Biochemist: This site mixes acidic side chains with aromatic and other nonpolar ones, so a binder must accommodate charge and greasy surface close together. The target is prophage Lp3 protein 19, a head-to-tail joining protein from Limosilactobacillus, and the binder is a nanobody, numbered sequentially along its chain.

Target sequence: MEDSNLPEISVDTIKDALRIDGNDDDTLIKGYIDTAKEYVANAVIDGPASEPLTSSRKYRLAVIILVQFWYSNRATDMKQTPYQVRSLIQQLRGKFWQ

Starting nanobody: EVQLLESGGGLVQPGGSLRLSCAASGFTFSSYGMSWVRQAPGKGPEWVSGITSSGAYTYYARSVKGRFTISRDNSKNTLYLQMNSLRAEDTAVYYCARGPFFPGDDDGLSLGRYRGQGTLVTVSS

Structural biologist: The structures and binding changes are all computed by a model, with nothing measured at the bench. At the start, CDR2 lies against the target helix bearing Thr35 and Glu38, CDR1 meets the target loop at Gly47 and Pro48, and CDR3 reaches target Asp46, Trp70 and Met78. Each variant is compared with its parent, the best design so far.

Biochemist: What does Ser31Asp do in CDR1?

Structural biologist: It ranks better and becomes the parent. Aspartate rests on target Pro48, as serine does. Binder Tyr32 gains contact with target Asp46 and binder Leu109 with target Arg86, while binder Asp107 loses its salt bridge to target Arg93. The new charge has no evident partner, so the cause is unclear.

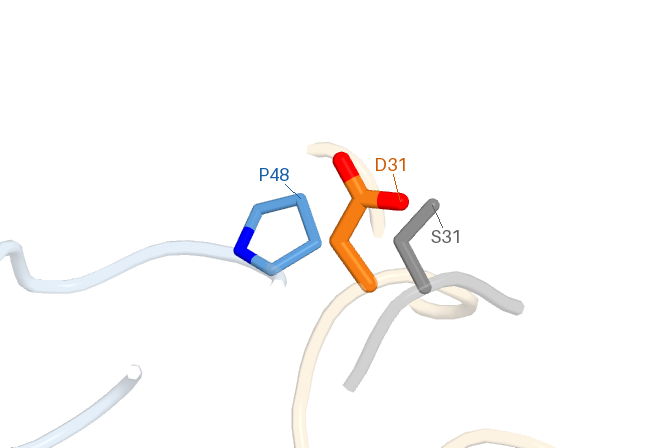
Ser31Asp beside target Pro48, with the old side chain gray, the new one orange and target residues blue. Dashes in these pictures mark polar contacts in a single prediction; the text follows the consensus of the predictions, so the two can differ.

Biochemist: And Gly108Ala, in CDR3?

Structural biologist: Computed binding hardly moves, so the parent stays. Glycine grazes target Arg93, and the added methyl finds no lasting partner. Target Arg86 trades its contact with binder Leu109 for a salt bridge with binder Asp105.

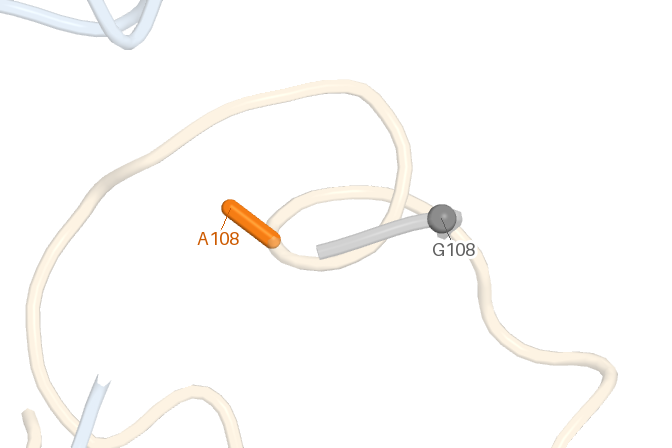
Gly108Ala, with the old binder laid onto the new pose and no target residue near enough to draw.

Biochemist: What about Ser110Leu in the same loop?

Structural biologist: It ranks about the same and is set aside. Serine only brushes target Asn42, whereas leucine lies against target Tyr39 and Ala43, and binder Leu111 also reaches that alanine. Extra nonpolar contact here brings no predicted benefit.

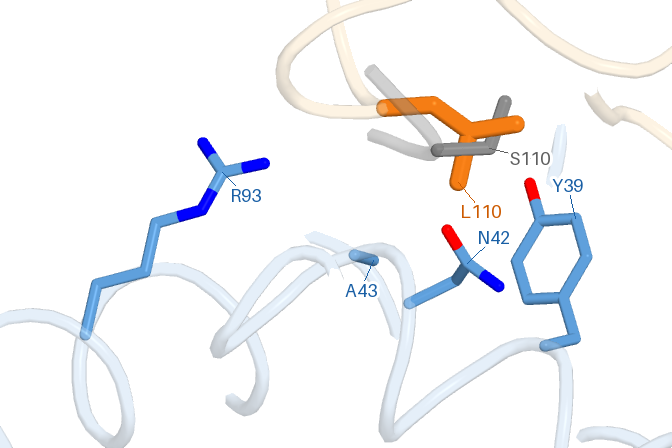
Ser110Leu with target Tyr39, Asn42, Ala43 and Arg93.

Biochemist: How does Gly33Arg fare in CDR1?

Structural biologist: It is far less likely to bind, by the model. Glycine sits just within reach of target Glu38, and with arginine the nanobody cannot be placed reliably. An opposite charge might seem attractive, but there is probably no room for so long a side chain.

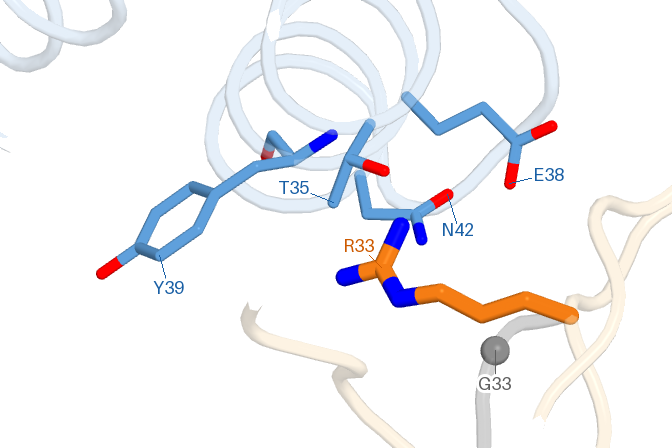
Gly33Arg with target Thr35, Glu38, Tyr39 and Asn42.

Biochemist: What happens with Arg98Tyr, at the base of CDR3?

Structural biologist: Computed binding goes down sharply. Arginine forms a salt bridge with target Asp46, while tyrosine holds no steady contact, and binder Leu109 also leaves target Arg86. A neutral ring apparently cannot replace that charge pair, so arginine stays.

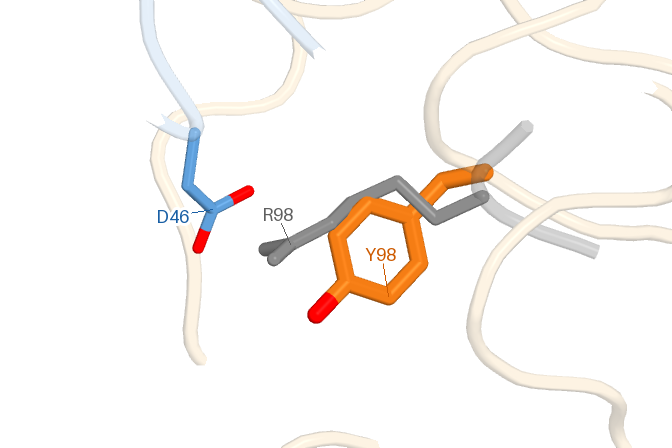
Arg98Tyr beside target Asp46.

Biochemist: And Phe102Leu, further along CDR3?

Structural biologist: That ranks worse. Phenylalanine nestles among target Tyr32, Trp70 and Met78; leucine keeps the tryptophan and picks up target Thr35, but loses the other two. New contacts elsewhere, including binder Asp107 pairing with target Arg93, do not rescue it. This patch seems to prefer a broad aromatic face.

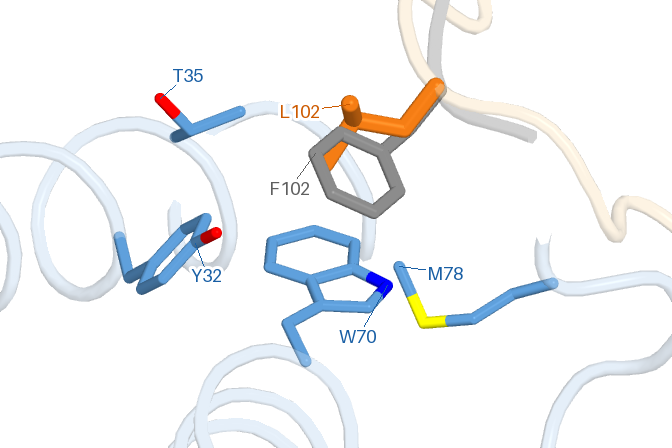
Phe102Leu with target Tyr32, Thr35, Trp70 and Met78.

Biochemist: What about Tyr32Asn in the binder's CDR1?

Structural biologist: By the model, this variant is less likely to bind. Tyrosine lies along target Asp46 and Gly47 and hydrogen bonds to the aspartate's backbone. Asparagine merely skims target Asn42, and binder Phe102 loses target Tyr32 and Trp70. The shorter side chain probably cannot reach the target loop.

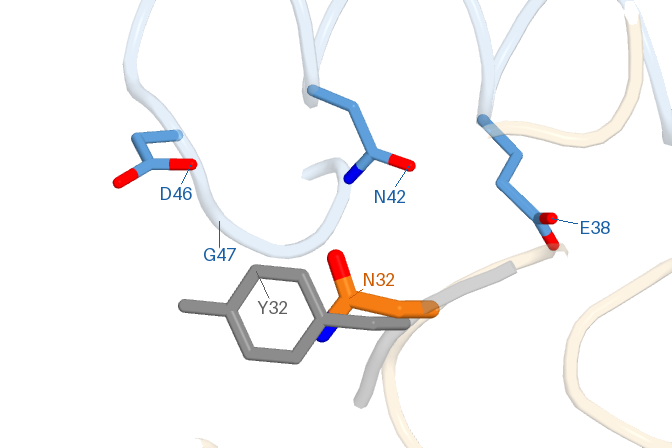
Tyr32Asn with target Glu38, Asn42, Asp46 and Gly47.

Biochemist: What does Ser53Lys do in CDR2?

Structural biologist: It ranks far worse. Serine hydrogen bonds to target Glu38 through both its backbone and its hydroxyl, and the lysine variant has no trustworthy pose. That carboxylate appears to need closely placed donors, which a charge on a long, flexible chain does not supply.

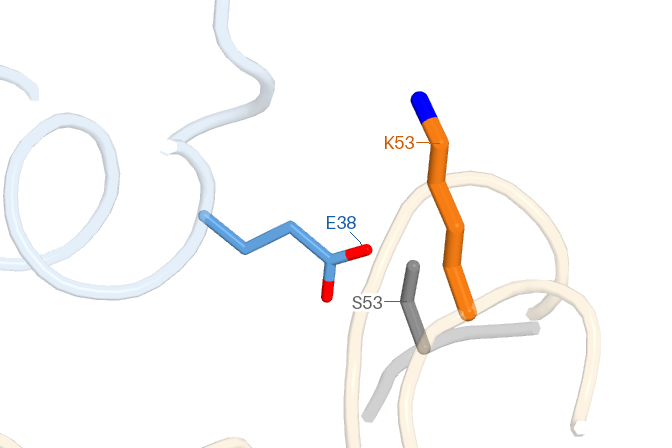
Ser53Lys beside target Glu38.

Biochemist: How about Pro100Leu in CDR3?

Structural biologist: Computed binding goes up, and this edit joins Ser31Asp in the parent. Proline has no stable contact, whereas leucine reaches target Thr35. Binder Trp47 and Tyr59 now meet target Met78, and framework Arg62 exchanges its contacts along target Ala75 to Asp77 for a salt bridge with that aspartate. Covering the threonine's methyl may help, as may freeing the backbone from proline's ring.

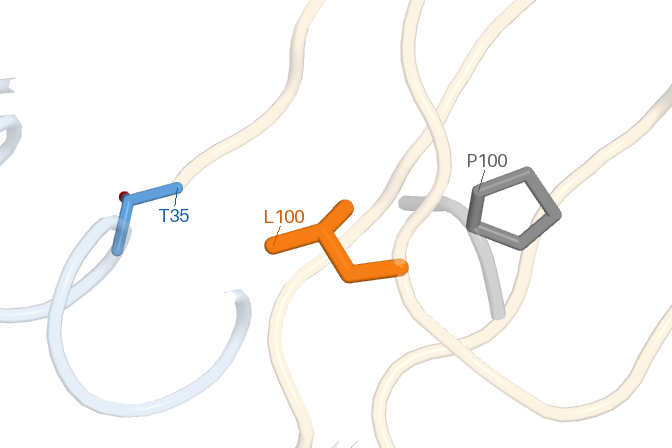
Pro100Leu beside target Thr35, with the old binder laid onto the new pose.

Biochemist: And Leu111Gly, also in CDR3?

Structural biologist: The ranking is essentially unchanged, and leucine stays. Neither residue holds a steady target contact in this comparison, which may be why removing the side chain costs so little.

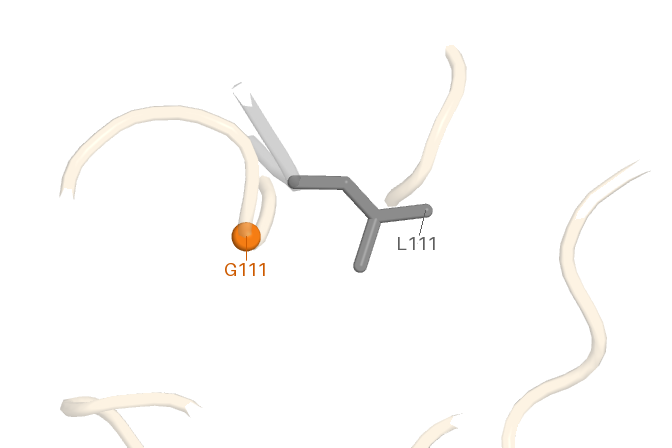
Leu111Gly, with no target residue near enough to draw.

Biochemist: What comes of Thr52Ile in CDR2?

Structural biologist: It is about as likely to bind as the parent, by the model, and is not kept. Threonine touches target Thr35 and Glu38, and isoleucine only the former. Both side chains are beta-branched, and the hydroxyl seems dispensable.

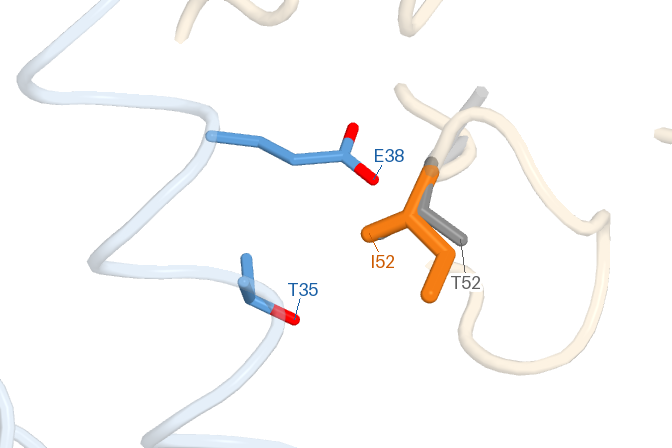
Thr52Ile with target Thr35 and Glu38.

Biochemist: Suppose Thr52Ile and Ala56Ser in CDR2 come with Leu100Pro and Ser110Gly in CDR3?

Structural biologist: Together they rank far worse. The pose shifts, with isoleucine against target Asp34, Thr35 and Glu38, and proline on target Tyr39 in place of leucine's contact with Thr35. Binder positions 56 and 110 have no steady contact either way, and binder Trp47 loses target Met78. Undoing the helpful leucine plausibly contributes, but this variant cannot separate the four edits.

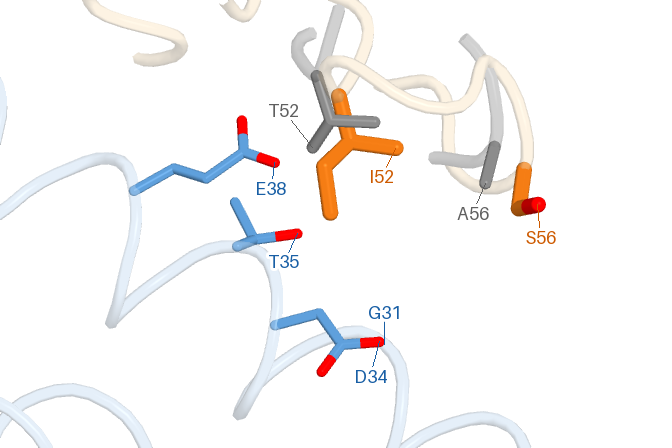
Thr52Ile and Ala56Ser with target Gly31, Asp34, Thr35 and Glu38.

Biochemist: What about Thr52Ser in CDR2 with Leu100Pro, Phe102Ala and Arg113Lys in CDR3?

Structural biologist: Computed binding goes down a long way, and no dependable pose emerges. In the parent, binder Thr52 and Leu100 both touch target Thr35, binder Phe102 spans target Thr35, Tyr39, Trp70 and Met78, and binder Arg113 leans on target Trp97. Losing the leucine and the ring fits the earlier single edits as an explanation, though no one edit can be blamed.

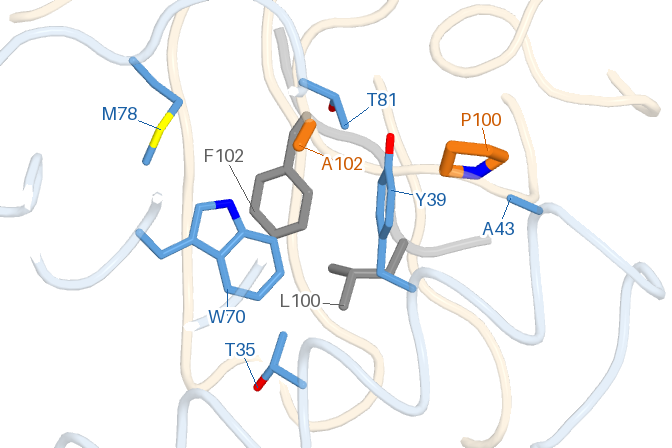
Phe102Ala and Leu100Pro with target Thr35, Tyr39, Ala43, Trp70, Met78 and Thr81.

Biochemist: And Arg113Asp alone, near the end of CDR3?

Structural biologist: It ranks worse. Arginine lies against target Trp97, while aspartate finds no partner, and binder Tyr59 loses target Met78. A long cationic side chain suits an aromatic face, and an acid may also be unwelcome near target Asp46.

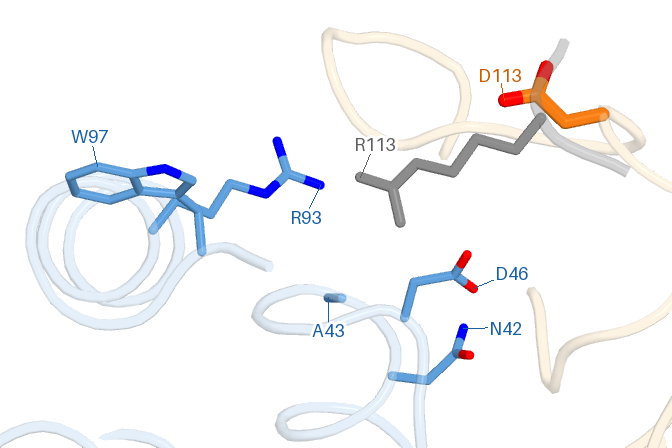
Arg113Asp with target Asn42, Ala43, Asp46, Arg93 and Trp97.

Biochemist: How do Tyr57Phe and Tyr59Lys in CDR2 fare with Gly99Ala and Asp105Ile in CDR3?

Structural biologist: The model finds this variant much less likely to bind and cannot settle on a pose. In the parent, binder Tyr57 covers target Gly31 and Asp34, and binder Tyr59 hydrogen bonds to target Thr35 while touching Met78. Binder Gly99 grazes target Asn42, and binder Asp105 hydrogen bonds to target Tyr39. Losing Tyr59's ring and hydroxyl is one plausible cause, but it is not isolated.

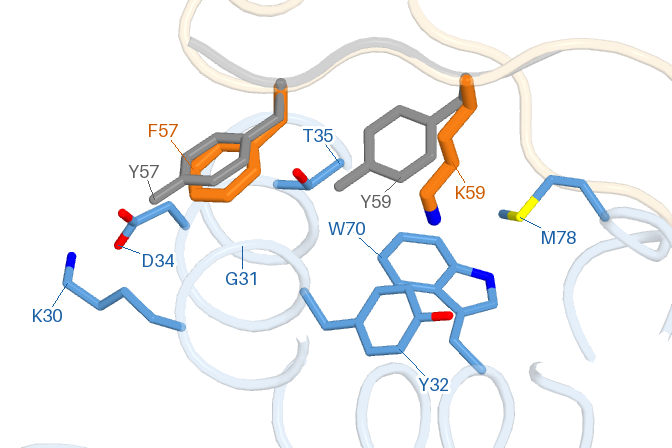
Tyr57Phe and Tyr59Lys, with the variant laid onto the earlier design's pose, near target Gly31, Asp34, Thr35 and Met78.

Biochemist: What does Asp105Trp do by itself in CDR3?

Structural biologist: Computed binding holds roughly level, so aspartate stays. Its hydrogen bond and packing with target Tyr39 disappear, and tryptophan makes no lasting contact. Either that bond matters little, or changes elsewhere compensate, such as a new backbone hydrogen bond from binder Gly33 to target Glu38.

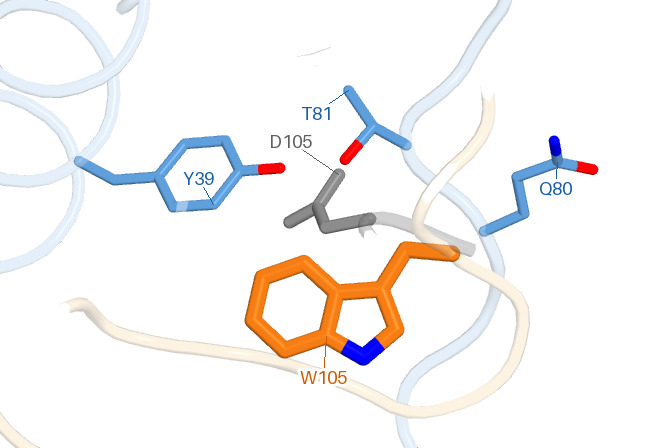
Asp105Trp with target Tyr39, Gln80 and Thr81.

Biochemist: And Gly99Asp, early in CDR3?

Structural biologist: This one ranks worse. Glycine lightly touches target Asn42; aspartate just reaches target Tyr39, and the pose shifts. Binder Phe102 loses target Thr35, and binder Arg62 loses its salt bridge to target Asp77. Added bulk or charge may disturb how the loop sits.

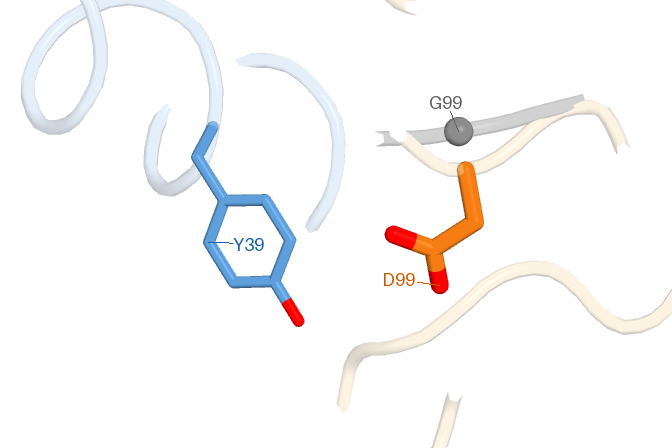
Gly99Asp beside target Tyr39, with the old binder laid onto the new pose.

Biochemist: What about Thr52Ile in CDR2 with Phe101Leu, Asp106Phe and Ser110Gly in CDR3?

Structural biologist: It is more likely to bind, by the model, and all four edits are kept. Isoleucine touches target Asp34 and Glu38, where threonine touches Thr35 and Glu38. Binder position 101 loses a glancing contact with target Asn42, positions 106 and 110 remain without steady partners, and binder Leu100 gains target Tyr39. These contacts do not clearly explain the gain. Thr52Ile is neutral alone, and the other edits are never isolated, so the credit belongs to the combination.

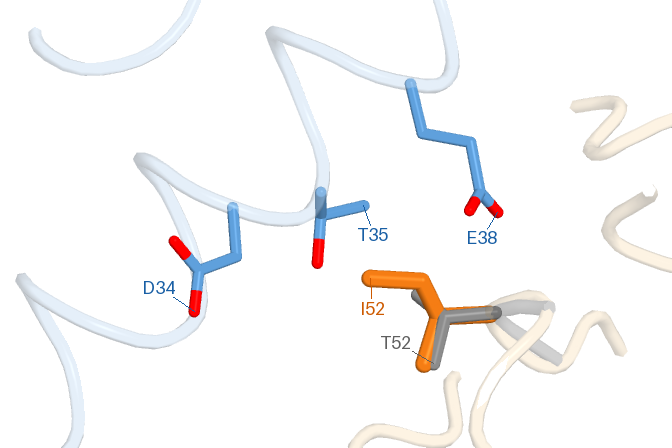
Thr52Ile with target Asp34, Thr35 and Glu38.

Biochemist: Which design comes out best overall?

Structural biologist: That one, carrying Ser31Asp, Thr52Ile, Pro100Leu, Phe101Leu, Asp106Phe and Ser110Gly. It ranks far better than the start, and its interface is predicted with confidence.

Final nanobody: EVQLLESGGGLVQPGGSLRLSCAASGFTFSDYGMSWVRQAPGKGPEWVSGIISSGAYTYYARSVKGRFTISRDNSKNTLYLQMNSLRAEDTAVYYCARGLLFPGDFDGLGLGRYRGQGTLVTVSS

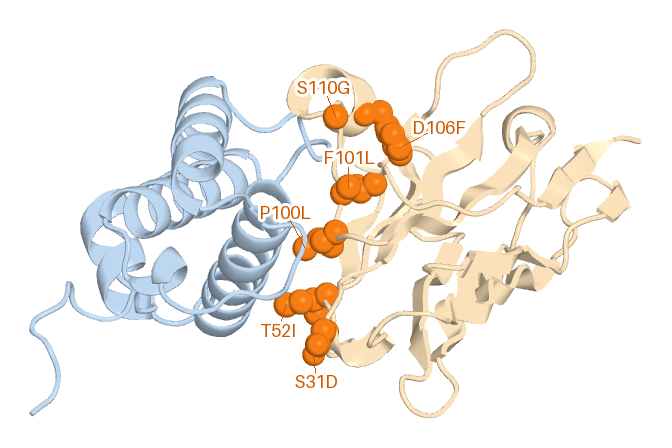
The whole final complex, with the target pale blue, the binder pale orange and side chains that differ from the start as orange spheres.

Biochemist: So what does this target want from a binder?

Structural biologist: The predictions favor a different partner for each of two target acids. Glu38 suits a small hydrogen bond donor, binder Ser53. Asp46 suits a salt bridge from binder Arg98, with binder Tyr32 reaching its backbone.

Over target Thr35, Tyr39, Trp70 and Met78, they favor nonpolar cover from leucine at binder position 100 and an aromatic ring at 102. Binder Tyr57 and Tyr59 line the target helix, and framework Trp47 and Arg62 meet target Met78 and Asp77, although none of these four is edited alone. Aspartate is preferred to serine at binder position 31, for unclear reasons.

The predictions disfavor long cations at binder positions 33 and 53, despite the neighboring acid, as well as aspartate at 99 or 113 and the smaller replacements for the rings at 32 and 102. The single edits at binder positions 52, 105, 108, 110 and 111 change little, so those look like the places with room for variation.